The target was a bacterial thioredoxin domain-containing protein.

Target sequence: MIPDYTESNFAGIEHGNGVAVIRFHAPWCEPCRRSEHLFDEAVTLFPAAVRAGKVNVMQAPVLAAKYAVWGLPVVLIFKDGREFARISGPQTASVFGEAVHDALL

Starting binder: NKHFDPEKMEKIIEEALKKFKKEGGDVEDFLLELFKEMLPMVSKKEEHLVKIAIYVHLFDYLKEKGMSEEEIREIIKKTYEKALKEQ

Predicted starting complex, target first:
Amino acid sequence: MIPDYTESNFAGIEHGNGVAVIRFHAPWCEPCRRSEHLFDEAVTLFPAAVRAGKVNVMQAPVLAAKYAVWGLPVVLIFKDGREFARISGPQTASVFGEAVHDALL
Amino acid sequence: NKHFDPEKMEKIIEEALKKFKKEGGDVEDFLLELFKEMLPMVSKKEEHLVKIAIYVHLFDYLKEKGMSEEEIREIIKKTYEKALKEQ
């Protein structure tokens, strides 16, 4: 459903055009586990052109370092391959939707 | 072998926090010593995961003690970088 990214397959996000919404998480992060459904629900409401993805920092420690990911969960919004916004912590679908709307402008 | 083990890292952080709560002291020194203990246990590419673990497990405590999110990020960054230099 929502694809998982690591260093090996993240190039499409960094070299692509348009908007991508990428959630960073860890299996041992309780706030991540509690809030995953909120992100999954928000993704169902994104326009079809918006890409969504997840990064497990245990599987992609170099990506987590590259984007200075410390607090979890965090959602990074990429526009044309560059970080446009970042949304820290558990958030509702409306917060993600507003940020995606802003990126599409 | 050096590798990041989440359960082991959590246990180290919890025990260190327990001791710090009892004995008191300077938060910066506490974080520096914690990094010095944990960083040698992981590979180079996993060093950032130690920073994440310390942030995730200590954030609520540091907020309760009156630190802002920005102050927490800055002190963790400062002590991480210092511990790396002193290795």
């Amino acid at each position: 459903m929502i694809p998982d990214y690591t260093e090996s397959n993240f190039a499409g996000i960094e070299h692509g055009n348009g908007v991508a919404v990428i959630r960073f998480h860890a299996p041992w992060c309780e706030p991540c586990r509690r809030s995953e459904h909120l992100f999954d629900e928000a993704v169902t409401l994104f326009p079809a052109a918006v890409r969504a993805g997840k990064v497990n920092v245990m599987q992609a420690p170099v990506l987590a370092a590259k984007y200075a990911v410390w607090g979890l969960p965090v959602v990074l919004i990429f526009k044309d391959g560059r970080e446009f916004a970042r949304i820290s912590g558990p958030q509702t679908a409306s917060v993600f939707g507003e940020a995606v709307h802003d990126a599409l402008l | 072998n050096k590798h990041f083990d989440p359960e082991k890292m959590e246990k180290i952080i919890e025990e260190a926090l327990k001791k710090f709560k009892k004995e008191g002291g300077d938060v910066e020194d506490f974080l520096l010593e914690l990094f010095k203990e944990m960083l040698p246990m992981v590979s180079k590419k996993e060093e950032h995961l130690v920073k994440i673990a310390i942030y995730v497990h200590l954030f609520d405590y540091l907020k309760e003690k009156g630190m802002s999110e920005e102050e927490i990020r800055e002190i963790i960054k400062k002590t991480y970088e210092k511990a790396l230099k002193e290795q």

All structures and binding outcomes here were computed, and none was checked by experiment.

The first variant was D29A+H48E. Binder D29 had no steady target contact, while H48 hydrogen-bonded to the backbone of target A64 and V69 and lay against A64, A65, A68 and W70. Predicted binding was much weaker than for the starting design. E48 reached only A65, and binder I52 lost target W28 and V57. A carboxylate probably suited this patch poorly, since it cannot donate hydrogen bonds to backbone carbonyls.

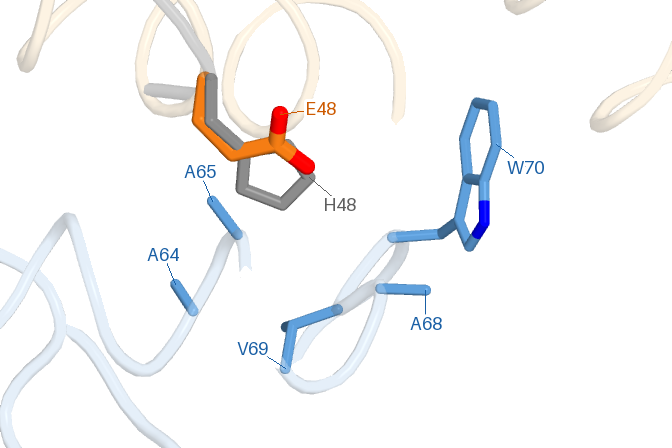
H48E near target A64, A65, A68, V69 and W70, with the old side chain gray, the new one orange and target residues blue. Only one of the repeated predictions is pictured each time, with dashes for its possible hydrogen bonds; a bond that most other predictions lack is treated as absent in the text.

F4L+R73G changed binder F4, a loop residue resting on target W28 and M58, and R73, which met target W70 from helix 4. Computed binding went down sharply, and the binder could not be placed reliably. Smaller side chains may have left both tryptophans less covered, and glycine may also have loosened the helix.

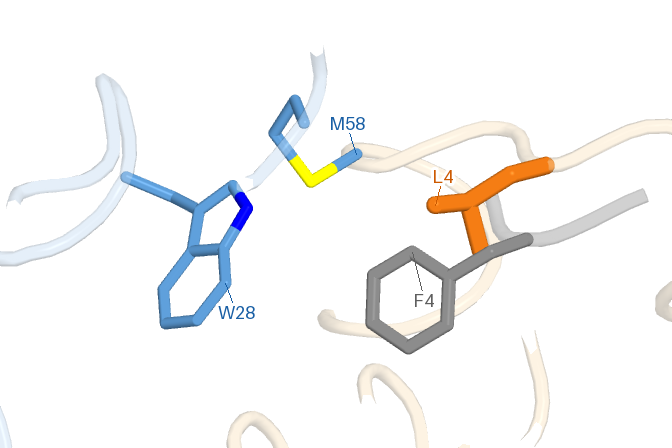
F4L with target W28 and M58.

In R73W+K77E, both original helix 4 residues had leaned on target W70. The pair was predicted to be very damaging, and no dependable binding position emerged. Long, positively charged side chains can lie along an indole ring, so a rigid aromatic and an acid were plausibly poor replacements.

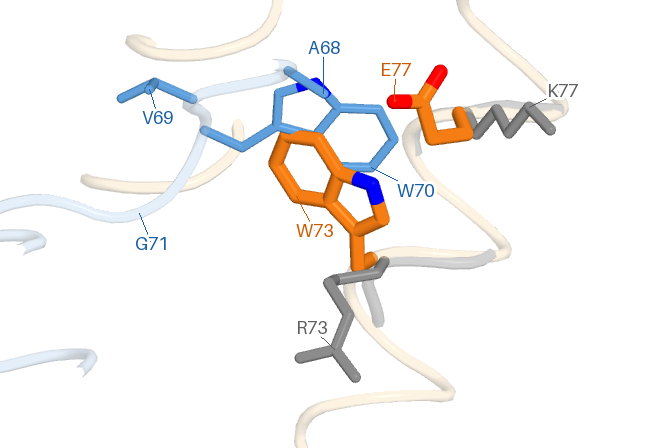
R73W+K77E laid onto the earlier design's pose, with target A68, V69, W70 and G71.

K45R+F59R altered helix 3, where binder K45 only grazed target P61 and V62 and F59 had no lasting contact. Predicted affinity was higher, and this variant became the current lead. R45 formed a salt bridge with target E7 and settled against P61 and V62, although binder I52 lost target V57. R59 made no steady contact, so arginine's reach at 45 was the likelier explanation, though it was not tested alone.

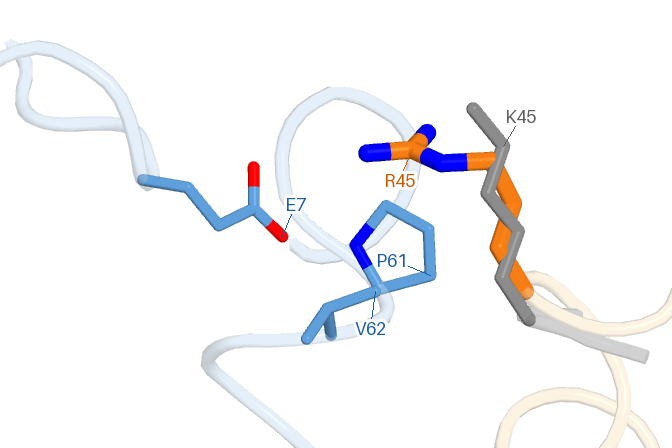
K45R with target E7, P61 and V62.

K51I+I52W targeted the middle of helix 3. Binder K51 lay on target W70, and I52 sat among target W28, V69, W70 and L72. The variant was predicted to weaken binding greatly and yielded no trustworthy pose. Tryptophan may have been too large for the hydrophobic space that isoleucine filled, though the loss of K51 could also have mattered.

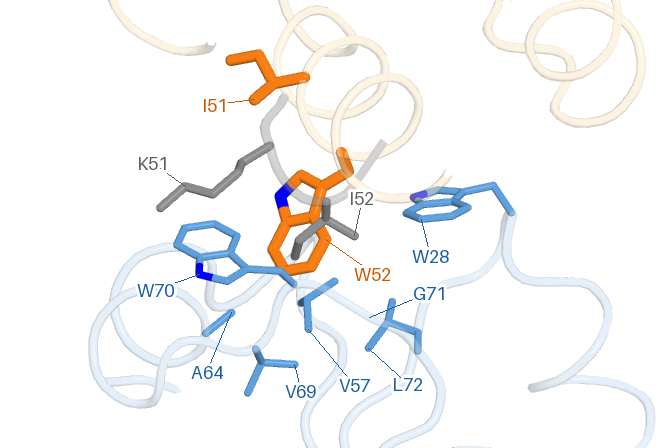
K51I+I52W with target W28, V57, A64, V69, W70, G71 and L72.

R45Q+L49K replaced binder R45, with its bridge to target E7 and contacts with P61 and V62, and L49, which touched target V57 and P61. Predicted affinity was far lower, and the model could not settle on a placement. Glutamine cannot form a salt bridge, and lysine would bring a charge onto a nonpolar surface, so either could have contributed.

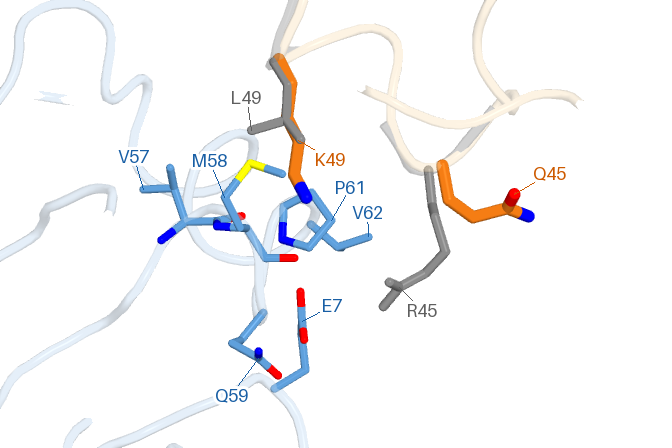
R45Q+L49K laid onto the earlier design's pose, with target E7, V57, M58, Q59, P61 and V62.

Next came E37K+A53M. Binder E37, in helix 2, had no regular target contact, and A53, in helix 3, just brushed target W28. Computed binding went up, making this the current lead. M53 now rested on W28, while binder F4 lost that contact and K37 gained none. The long, flexible methionine probably filled space beside the indole, although an effect of the charge reversal could not be excluded.

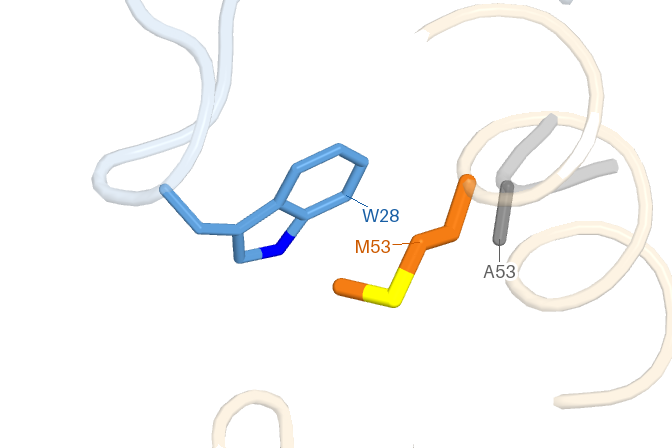
A53M with target W28.

L49P+M53V changed binder L49, by then touching target V57, M58 and P61, and M53, which lay on target W28. Predicted binding was considerably weaker. P49 lost V57, while V53 still reached W28. Elsewhere, binder P6 lost target M58 and R45 lost target V62. Shorter side chains probably covered the hydrophobic surface less well, and proline may have distorted helix 3.

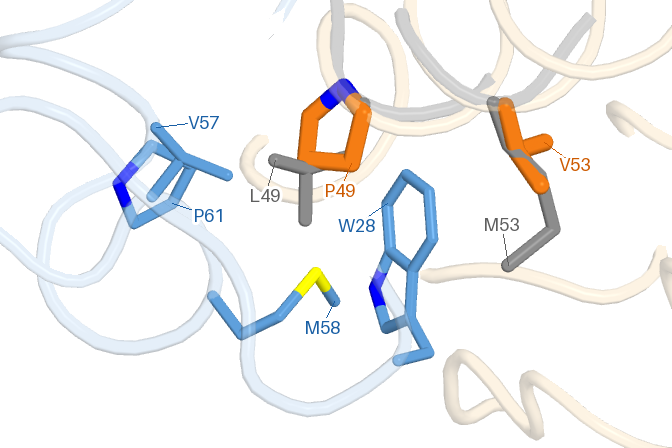
L49P+M53V with target W28, V57, M58 and P61.

In L32V+H48P, binder L32 in helix 2 had no steady target contact, whereas H48 touched target A64 and A65 and hydrogen-bonded to the V69 backbone. The pair was predicted to weaken binding. P48 retained only A65, and V32 stayed off the interface. The cost could have come from those lost contacts or from valine disturbing the binder's own packing.

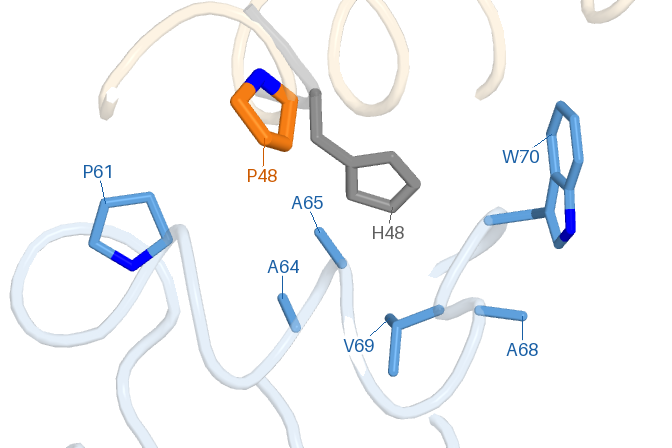
H48P with target P61, A64, A65, A68, V69 and W70.

H48P+Y55G combined the same replacement of binder H48 with a change to Y55, which lay against target W70 and G71. This variant was predicted to be advantageous and became the current lead. P48 again touched only A65, and G55 scarcely met the target. However, binder I52 regained target V57, and V56 gained target P31 and G71. Removing the tyrosine may have let helix 3 sit closer. The contrast with L32V+H48P suggested that proline's effect depended on the accompanying substitution.

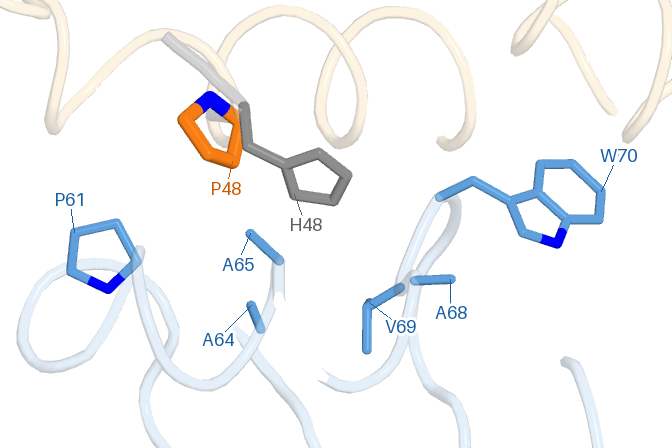
H48P with target P61, A64, A65, A68, V69 and W70.

V56I+R73L altered binder V56, nestled among target W28, C29, P31, G71 and L72, and R73, which lay on target W70. Computed binding went down steeply. I56 lost P31 and G71, and L73 hardly reached W70. Binder E69 and I72 also lost W70, and I52 traded target V57 for W28. Binder K51 gained a hydrogen bond to the target V69 backbone and K77 a contact with W70, evidently without compensating. The extra bulk at 56 or shorter reach at 73 may have shifted the binder.

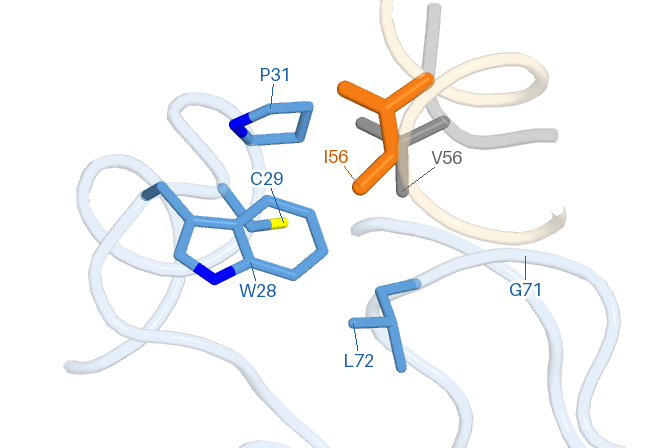
V56I with target W28, C29, P31, G71 and L72.

R45K+P48H restored two starting residues. Binder R45 had bridged to target E7 and touched P61 and V62, while P48 touched target A65. Predicted affinity was lower. H48 recovered A64 and the hydrogen bond to the V69 backbone, but K45 made only a glancing contact with P61, and binder K51 lost target W70. This suggested that arginine's contacts were worth more than histidine's.

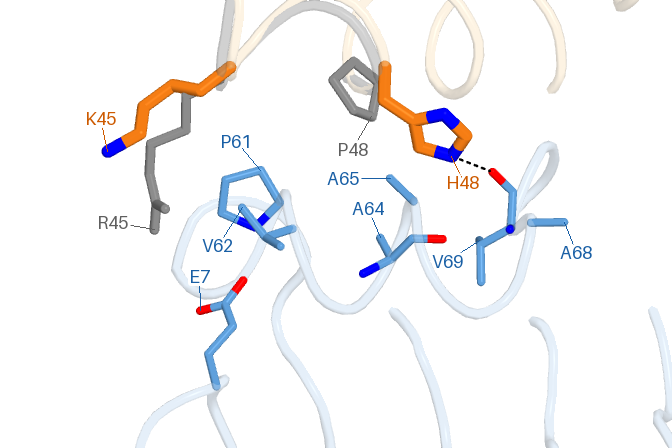
R45K+P48H with target E7, P61, V62, A64, A65, A68 and V69.

In K51Y+E69D, both original binder residues lay on target W70, and E69, in helix 4, also hydrogen-bonded to target S88. Predicted binding was much weaker. Y51 still met W70, but D69 barely reached it and lost the S88 bond, while binder V56 lost target P31. Aspartate was probably too short, though the bulkier tyrosine may have shared the cost.

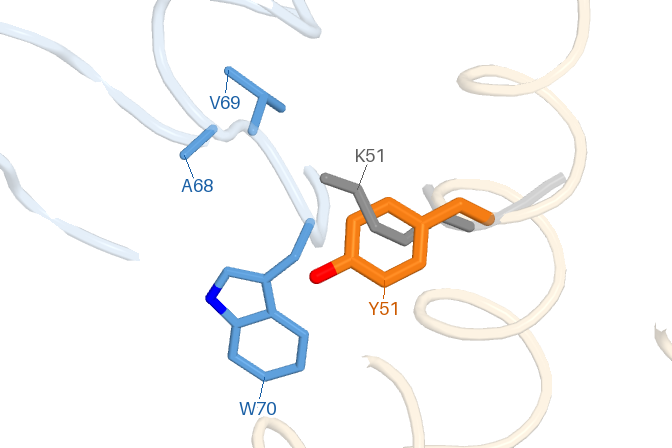
K51Y with target A68, V69 and W70.

I52Y+G55A enlarged binder I52, which sat among target V57, V69, W70 and L72, and G55, which skimmed target W70 and G71. The combination was predicted to be highly damaging, with no reliable placement of the binder. As with tryptophan, an aromatic ring at 52 may have overfilled the site, and even a methyl group at 55 could have hindered close approach.

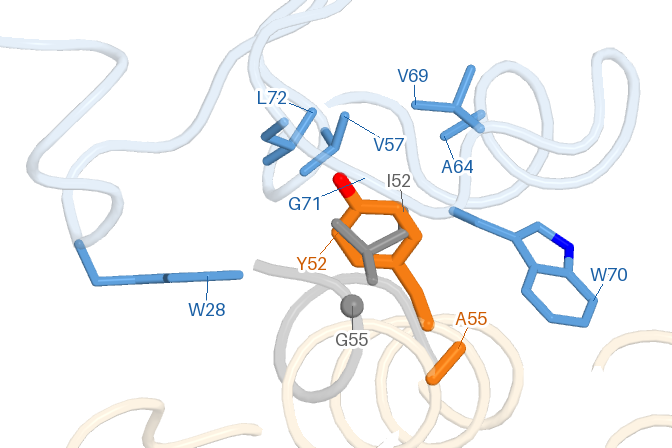
I52Y+G55A with target W28, V57, A64, V69, W70, G71 and L72.

F4Y+E69R changed binder F4, now touching only target M58, and E69, the partner of target W70 and S88. Predicted affinity was far lower. Y4 kept M58 and R69 kept W70, but the S88 hydrogen bond disappeared. Binder V56 again lost target P31, although I52 and H57 gained target W28. Both replacements of E69 had lost the same bond, suggesting that glutamate's length and acceptor group mattered together.

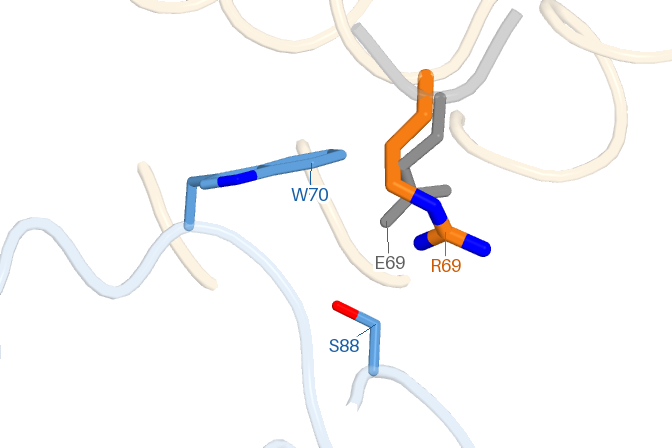
E69R with target W70 and S88.

I52K+M53I replaced binder I52, in its cluster of target V57, V69, W70 and L72, and M53, which rested on target W28. The variant was predicted to weaken binding severely, and its position on the target was uncertain. Burying a lysine charge was the likely problem, while the branched isoleucine may have fitted W28 less well than methionine.

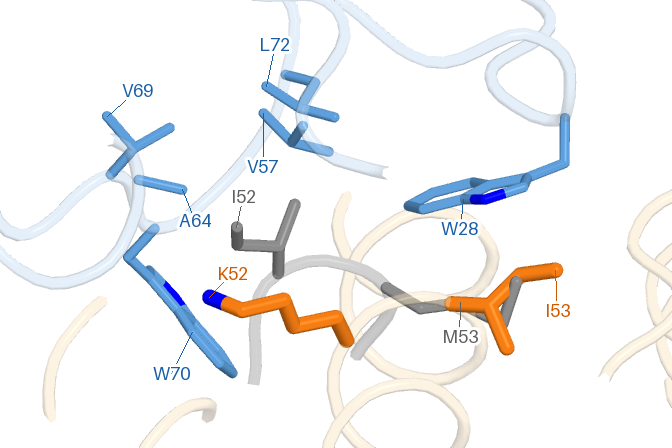
I52K+M53I with target W28, V57, A64, V69, W70 and L72.

The best design overall carried E37K+K45R+H48P+A53M+Y55G+F59R. Its predicted binding was much stronger than that of the starting design, and its interface was modelled with confidence.

Final binder: NKHFDPEKMEKIIEEALKKFKKEGGDVEDFLLELFKKMLPMVSKREEPLVKIMIGVHLRDYLKEKGMSEEEIREIIKKTYEKALKEQ

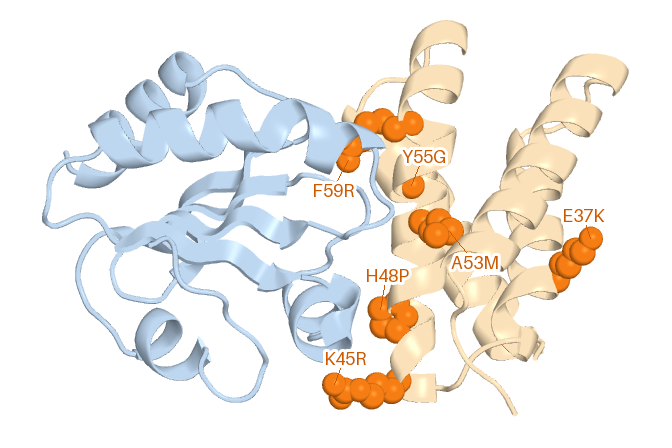
The whole final complex, with the target pale blue, the binder pale orange and side chains that differ from the start as orange spheres.

The predictions favored a binder whose helix 3 fitted closely against the target's hydrophobic surface. That meant leucine at binder position 49 for target V57, M58 and P61, isoleucine at 52 for V57, V69, W70 and L72, methionine at 53 for W28, and a compact valine at 56 beside W28, C29, P31, G71 and L72. Glycine at 55, paired with proline at 48, appeared to permit that fit. Binder F4 and P6 added cover over target M58, with P6 also meeting W28.

Around this core, the predictions favored arginine at binder position 45 for target E7 and glutamate at 69 for target S88. Target W70 was surrounded by binder K51, I52, R59, E69, I72, R73 and I76, a mix of aliphatic and long charged side chains. Because substitutions came in pairs, individual effects remained inferences. The changes to avoid appeared to be aromatic or charged residues at 52, lysine or proline at 49, an acid at 48, extra bulk at 56, and replacement of R45, E69 or R73.